User: The target is a Post-SET domain-containing protein from Solirubrobacterales, possibly just one domain of it.

Target sequence: MESRAERLALNEAAFRVANERAREWEERHQEMETELYLCECGDLSCPERIPLSREAYESVRSDSRRFFCAPGHQITDVETVIERHEHYVVVEKDPEVARLVTETDPRQP

Starting minibinder, 72 residues: PTEELIEKFIEEMKEYFGDYFDSEEVRELLKKLNEEDLEIVMAIFAFLKDHSDDKKEVYEKIMFIIKIFADN

The predicted pose of the binder on its target:
Amino acid sequence: MESRAERLALNEAAFRVANERAREWEERHQEMETELYLCECGDLSCPERIPLSREAYESVRSDSRRFFCAPGHQITDVETVIERHEHYVVVEKDPEVARLVTETDPRQP
Amino acid sequence: PTEELIEKFIEEMKEYFGDYFDSEEVRELLKKLNEEDLEIVMAIFAFLKDHSDDKKEVYEKIMFIIKIFADN
Repeated sequence: MESRAERLALNEAAFRVANERAREWEERHQEMETELYLCECGDLSCPERIPLSREAYESVRSDSRRFFCAPGHQITDVETVIERHEHYVVVEKDPEVARLVTETDPRQP
Repeated sequence: PTEELIEKFIEEMKEYFGDYFDSEEVRELLKKLNEEDLEIVMAIFAFLKDHSDDKKEVYEKIMFIIKIFADN
């Protein structure tokens, strides 16, 4: 049985995969840049779409422990808010799940 | 989304879950998605299959996600 921290991290990682797929799909179809992304909080039922610039999105993806979510959707007993913006916050997962979020990151070799 | 893409996802679900789900209910939900959203749902399903050892849990999660996307 996975810990609560691990379950929440896997939910966030699933939405990270979804957001990466959305950008890949747009590239394949020569669409304009996506500026609305799925909220990467630990709630799989979250309906929120988050406005991020491409540059902001890439900044989050530069670290496997970073995710973004709608303000107030962060779960501070398993992650730390490291940036606050008008329409989203950037969180960093606690060390307990660092291996898990790194191992599930599509960008990691 | 195209009928081809919808049927592809339905076939993937049948392969993983067998005949335990209502494929007509799923088909009707998938028709409400655009093609990009269906590709996203397919990517999430692949991720869930790879990182869960409980098919019932995977089913519950993917159905919940499909319904969220269909309500957009």

Where does the binder sit?

Reply: Its helix 3 lies along a helical stretch of the target, from Ala13 to Arg28, and also reaches target Thr104. Its helix 4 meets target Leu38 on a strand and Leu44 and Ser45 in a loop. All structures and binding effects here are computed predictions, not experimental findings.

User: Does F47A reduce how well the binder holds onto the target?

Reply: Yes, the predicted hold is reduced. Binder Phe47, in helix 3, rests against target Ala13, Ala14, Val17 and Thr104. With alanine no reliable pose emerges, probably because a methyl group cannot cover this largely nonpolar patch as the ring does.

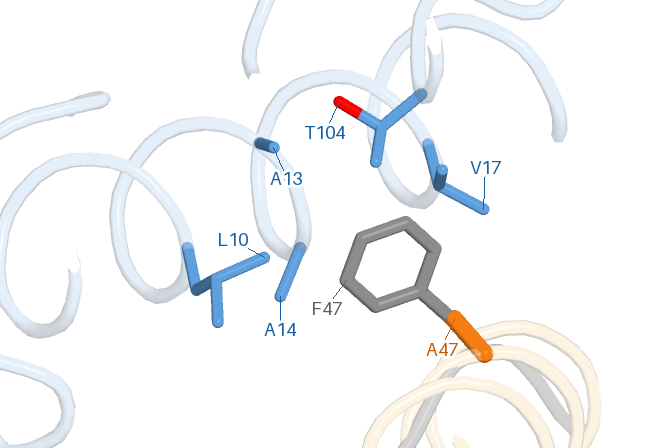
F47A laid onto the earlier pose, with the old side chain gray, the new one orange, and target Leu10, Ala13, Ala14, Val17 and Thr104 blue. Throughout, dashed lines are the polar contacts of just the one model drawn; the discussion ignores those that don't recur across predictions.

User: Is binding preserved, improved, or reduced following H51D?

Reply: Reduced, in the prediction. Binder His51, a turn beyond Phe47, lies against target Thr104, and the aspartate variant cannot be placed with confidence. A shorter, charged side chain may be a poor partner for that threonine.

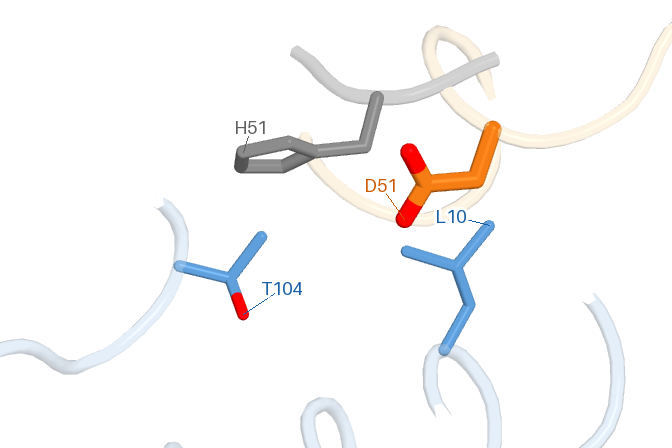
H51D beside target Leu10 and Thr104.

User: How does the F69L variant compare with the running best in affinity?

Reply: It is predicted to outperform it, so F69L is carried forward. Binder Phe69, in helix 4, sits against target Leu38, whereas leucine only grazes Leu38 and Arg49. Meanwhile binder Ile65 gains contact with target Phe15, suggesting that the smaller side chain lets the helix settle differently.

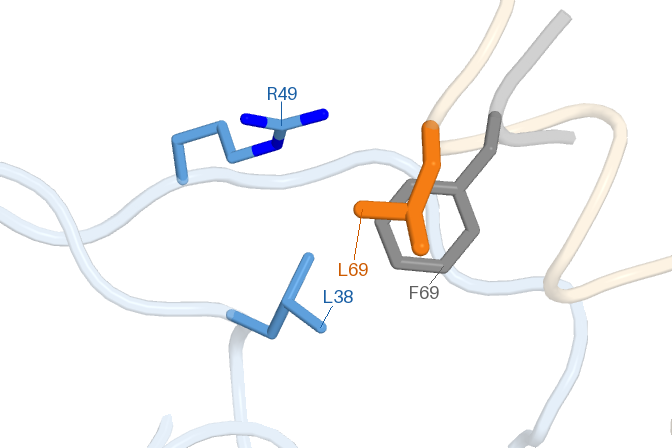
F69L with target Leu38 and Arg49.

User: Does L48G loosen the binder's hold?

Reply: Yes, the modelled hold is much weaker. Binder Leu48 only brushes target Ala14, yet glycine leaves the pose uncertain. So slight a contact hardly explains the loss. Glycine may instead destabilize helix 3 and remove packing within the binder.

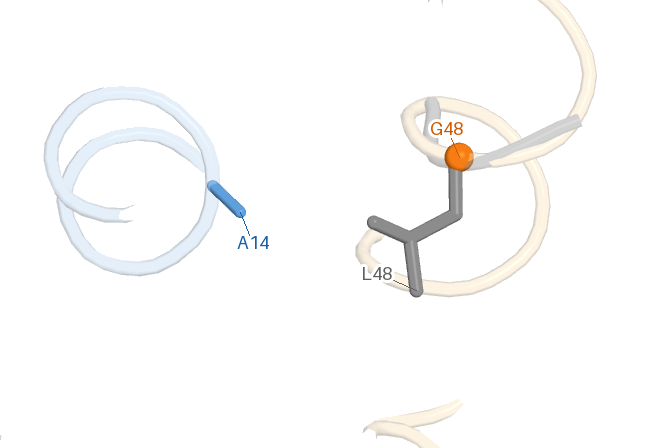
L48G near target Ala14.

User: Does E39Q preserve, improve, or reduce binding?

Reply: It reduces predicted binding. Binder Glu39, in helix 3, leans on target Trp25 and forms a salt bridge with target Arg28. Glutamine has a similar shape but no charge, and it yields no dependable pose, which suggests that the salt bridge matters.

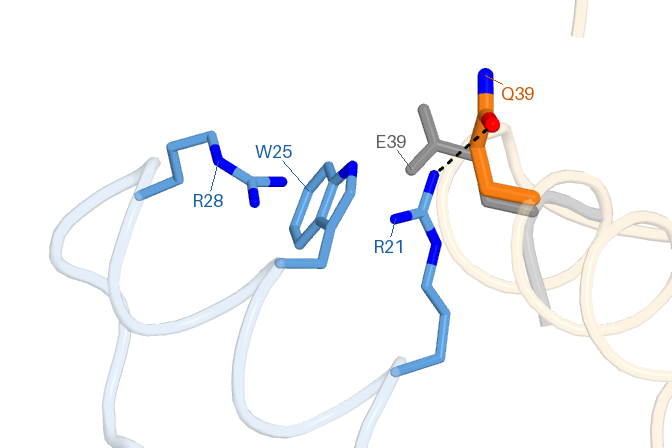
E39Q with target Arg21, Trp25 and Arg28.

User: How does N72E compare with the running best?

Reply: It matches it closely in predicted affinity and is not kept. Asn72, the binder's last residue, touches target Arg49, while glutamate finds no lasting partner despite its complementary charge. Binder Ile68 picks up contact with target Pro47, which may offset the loss.

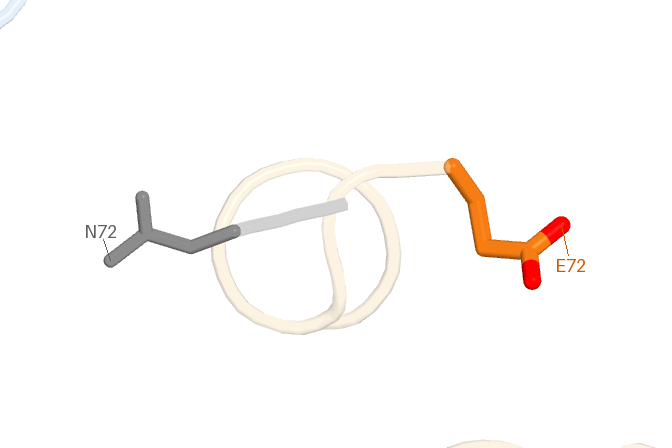
N72E, with the old binder laid onto the new pose and no target residue near enough to draw.

User: Does A43L weaken the hold on the target?

Reply: Yes, the computed hold drops sharply. Binder Ala43, in helix 3, nestles against target Arg21, and the leucine variant has no convincing placement. The helices probably approach too closely here to admit a bulky side chain.

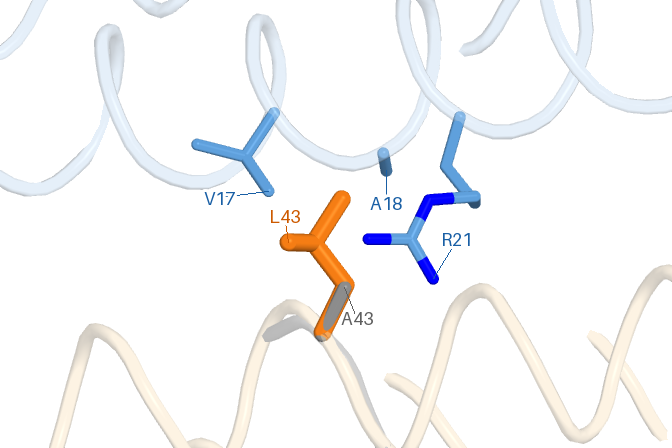
A43L laid onto the earlier pose, with target Val17, Ala18 and Arg21.

User: Is binding preserved, improved, or reduced with E39T?

Reply: Greatly reduced, by prediction. Binder Glu39's contacts with target Trp25 and Arg28 give way to an unresolved pose. Threonine cannot form the salt bridge, and its short, branched side chain tends to suit helices poorly, so both may contribute.

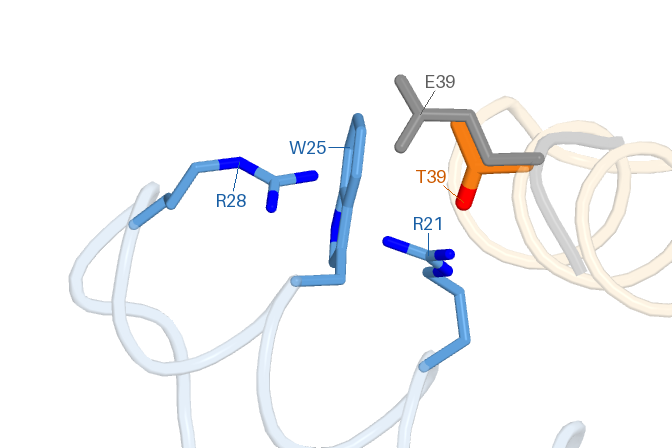
E39T beside target Arg21, Trp25 and Arg28.

User: Where does E39L stand against the running best?

Reply: It falls far short in expected affinity, with no trustworthy pose. Leucine suits helices and could in principle rest on target Trp25, but it cannot pair with target Arg28. Nonpolar bulk appears to be no replacement for the binder's carboxylate.

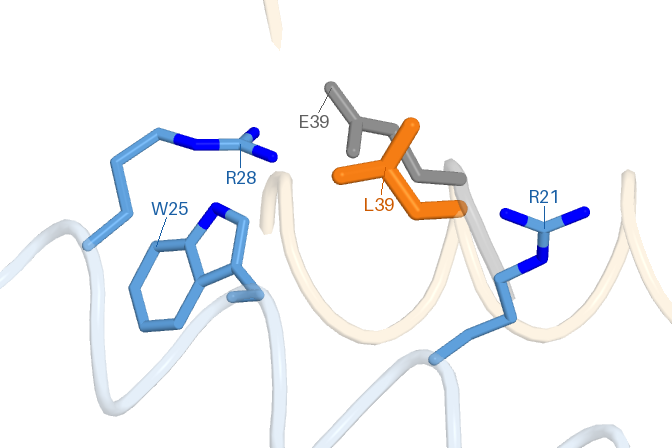
E39L near target Arg21, Trp25 and Arg28.

User: Does F64Y reduce the binder's hold?

Reply: No, the predicted hold is essentially unaffected, and the running best keeps Phe64. Either ring at this helix 4 position lies against target Ser45. The added hydroxyl seems to find nothing new to do.

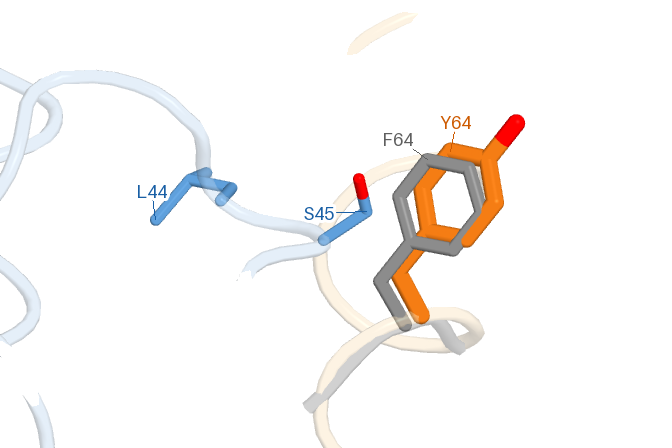
F64Y with target Leu44 and Ser45.

User: Is binding preserved, improved, or reduced following F47L?

Reply: Predicted binding is greatly reduced. Binder Phe47 spans target Ala13, Ala14, Val17 and Thr104, whereas the leucine variant cannot be positioned reliably. Being hydrophobic is apparently not enough, and these small target side chains may need a broad, flat ring over them.

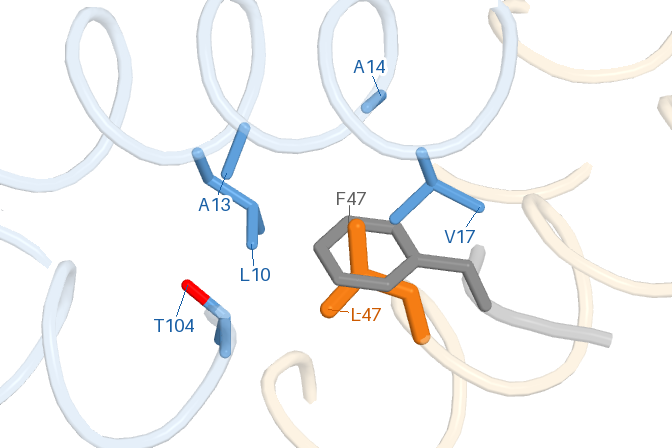
F47L with target Leu10, Ala13, Ala14, Val17 and Thr104.

User: How does E39V compare in affinity with the running best?

Reply: It is predicted to fall short, and its pose is in doubt. Like glutamine, threonine and leucine, valine lacks the charge that binder Glu39 offers target Arg28, the likely common cause. The contacts do not explain why valine and glutamine cost less than the other two.

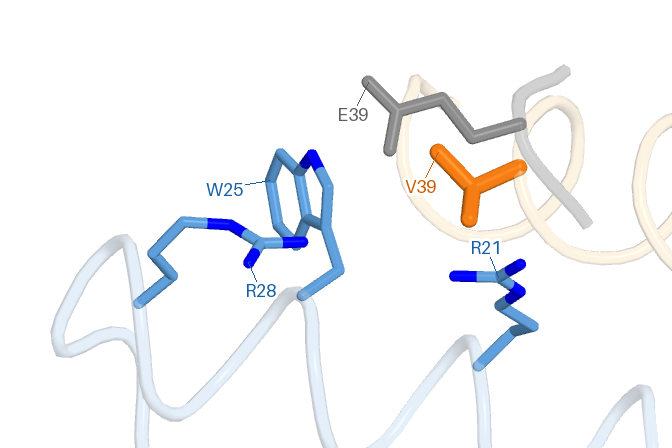
E39V alongside target Arg21, Trp25 and Arg28.

User: Does I68N weaken the binder's hold?

Reply: No, the modelled hold becomes much firmer, and I68N joins F69L in the running best. Binder Ile68, in helix 4, touches target Ser45 and hydrogen-bonds through its own backbone to target Arg49. Asparagine instead bonds to the backbone of target Cys46 and rests against Pro47. An amide plausibly suits this loop because it can pair with exposed backbone groups, which a hydrocarbon side chain cannot. Elsewhere, target Arg21 gains a salt bridge with binder Glu39 and loses contact with binder Ile40.

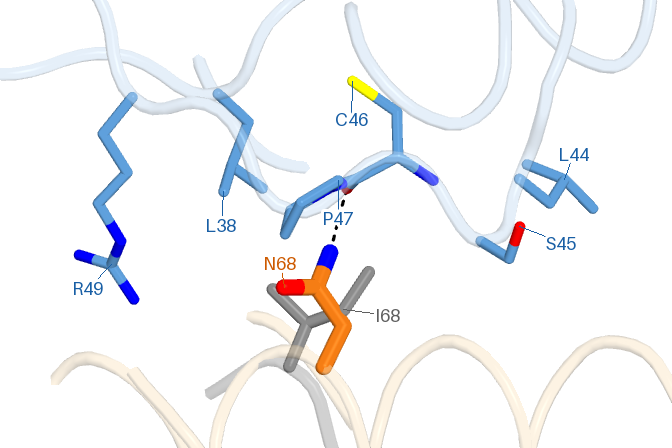
I68N with target Leu38, Leu44, Ser45, Cys46, Pro47 and Arg49.

User: Does L69E preserve, improve, or reduce binding?

Reply: It reduces computed binding. Binder Leu69 only skims target Leu38 and Arg49, while glutamate forms a salt bridge with that arginine. However, binder Ile65 loses target Phe15, and binder Asn68 loses its bond to the backbone of target Cys46. The new charge pair may draw helix 4 away from more valuable contacts.

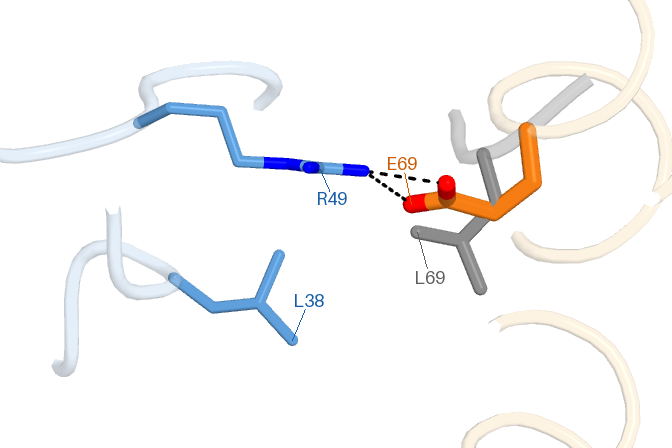
L69E beside target Leu38 and Arg49.

User: How does F47I measure up to the running best?

Reply: It falls far short in predicted affinity. The binder's ring no longer covers target Ala13, Ala14, Val17 and Thr104, and no clear pose remains. This again points to a need for aromatic shape, though the contacts leave open why isoleucine and leucine cost more than alanine.

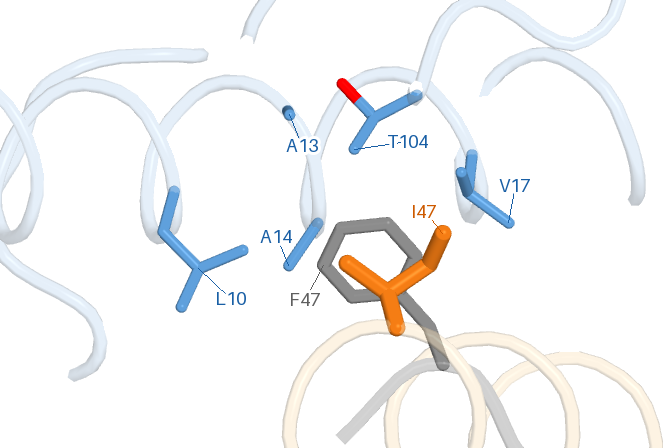
F47I near target Leu10, Ala13, Ala14, Val17 and Thr104.

User: Does D37Y reduce the hold on the target?

Reply: No, the predicted hold becomes firmer, so D37Y is carried forward with I68N+F69L. Binder Asp37, in helix 3, forms a salt bridge with target Arg49, whereas tyrosine makes only glancing contact with Leu38 and Arg49. Binder Asn68 gains hydrogen bonds to target Arg49 and the backbone of target Leu44, and binder Leu69 settles onto target Leu38. In exchange, binder Glu39 loses its bridge to target Arg21, and binder Phe64 leaves target Ser45. Removing the aspartate may free the target's Arg49 to work with helix 4.

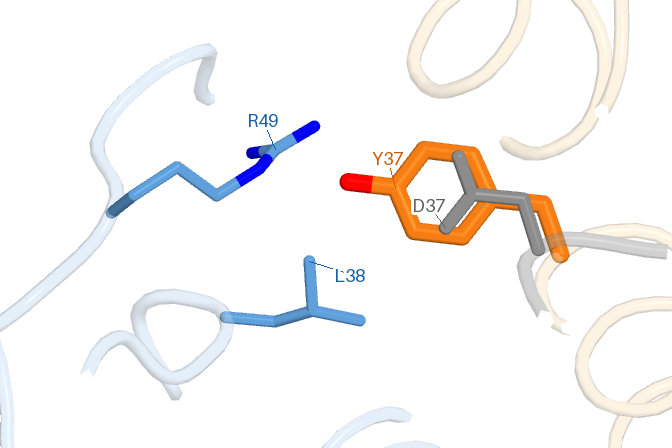
D37Y with target Leu38 and Arg49.

User: Is binding preserved, improved, or reduced following E36W?

Reply: Greatly reduced, according to the prediction. Binder Glu36, in helix 3, lies against target Ala22, Trp25 and the like-charged Glu26, and tryptophan keeps only Ala22 and Trp25. Binder Tyr37 gains a hydrogen bond to target Arg49 and binder Glu39 regains its bridge to target Arg21, but binder Leu69 loses its packing against target Leu38. The large ring may shift the binder, although these changes do not account for so large a loss.

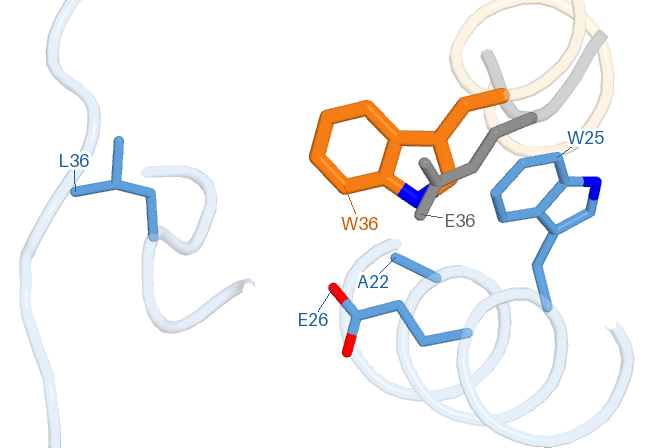
E36W with target Ala22, Trp25, Glu26 and Leu36.

User: How does the E36K variant compare with the running best?

Reply: It matches it closely in modelled affinity, so binder Glu36 stays. Lysine keeps the contacts with target Ala22 and Trp25 and turns the like-charge approach to target Glu26 into a salt bridge. That brings no clear benefit, perhaps because water screens the charges here.

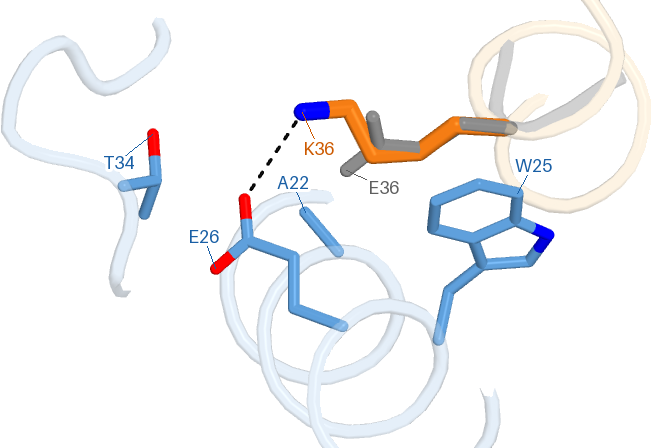
E36K with target Ala22, Trp25, Glu26 and Thr34.

User: Which design is best overall?

Reply: The one carrying D37Y+I68N+F69L, which is predicted to bind far better than the starting design and has a confidently modelled interface.

Final sequence: PTEELIEKFIEEMKEYFGDYFDSEEVRELLKKLNEEYLEIVMAIFAFLKDHSDDKKEVYEKIMFIIKNLADN

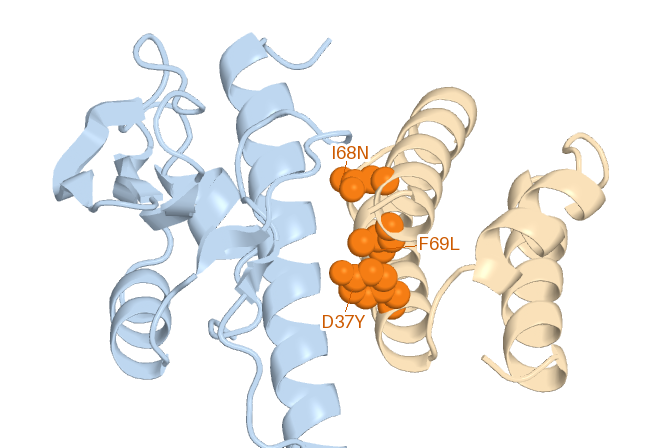
The whole final complex, with the target pale blue, the binder pale orange, and the side chains changed by D37Y+I68N+F69L as orange spheres.

User: What does this target want from a binder?

Reply: On binder helix 3, the predictions favor a phenylalanine at 47 over the target patch around Ala14 and Val17, a small alanine at 43 against target Arg21, and a glutamate at 39 that meets target Trp25 and Arg28. They also prefer histidine to aspartate at 51, and leucine to glycine at 48.

On helix 4, they favor asparagine at 68, hydrogen-bonding to the target's loop backbone and Arg49, with leucine at 69 against target Leu38. Tyrosine at binder position 37 appears to support that arrangement indirectly. The binder has some latitude for lysine at 36, tyrosine at 64 and glutamate at 72.

The predictions argue against aliphatic replacements at 47, uncharged ones at 39, added bulk at 43 and tryptophan at 36. They also caution against adding a salt bridge for its own sake: the one from binder Glu39 to target Arg28 appears important, but a new one from position 36 changes little, and the variants that bridge to target Arg49 from 37 or 69 fare worse than those with tyrosine and leucine there.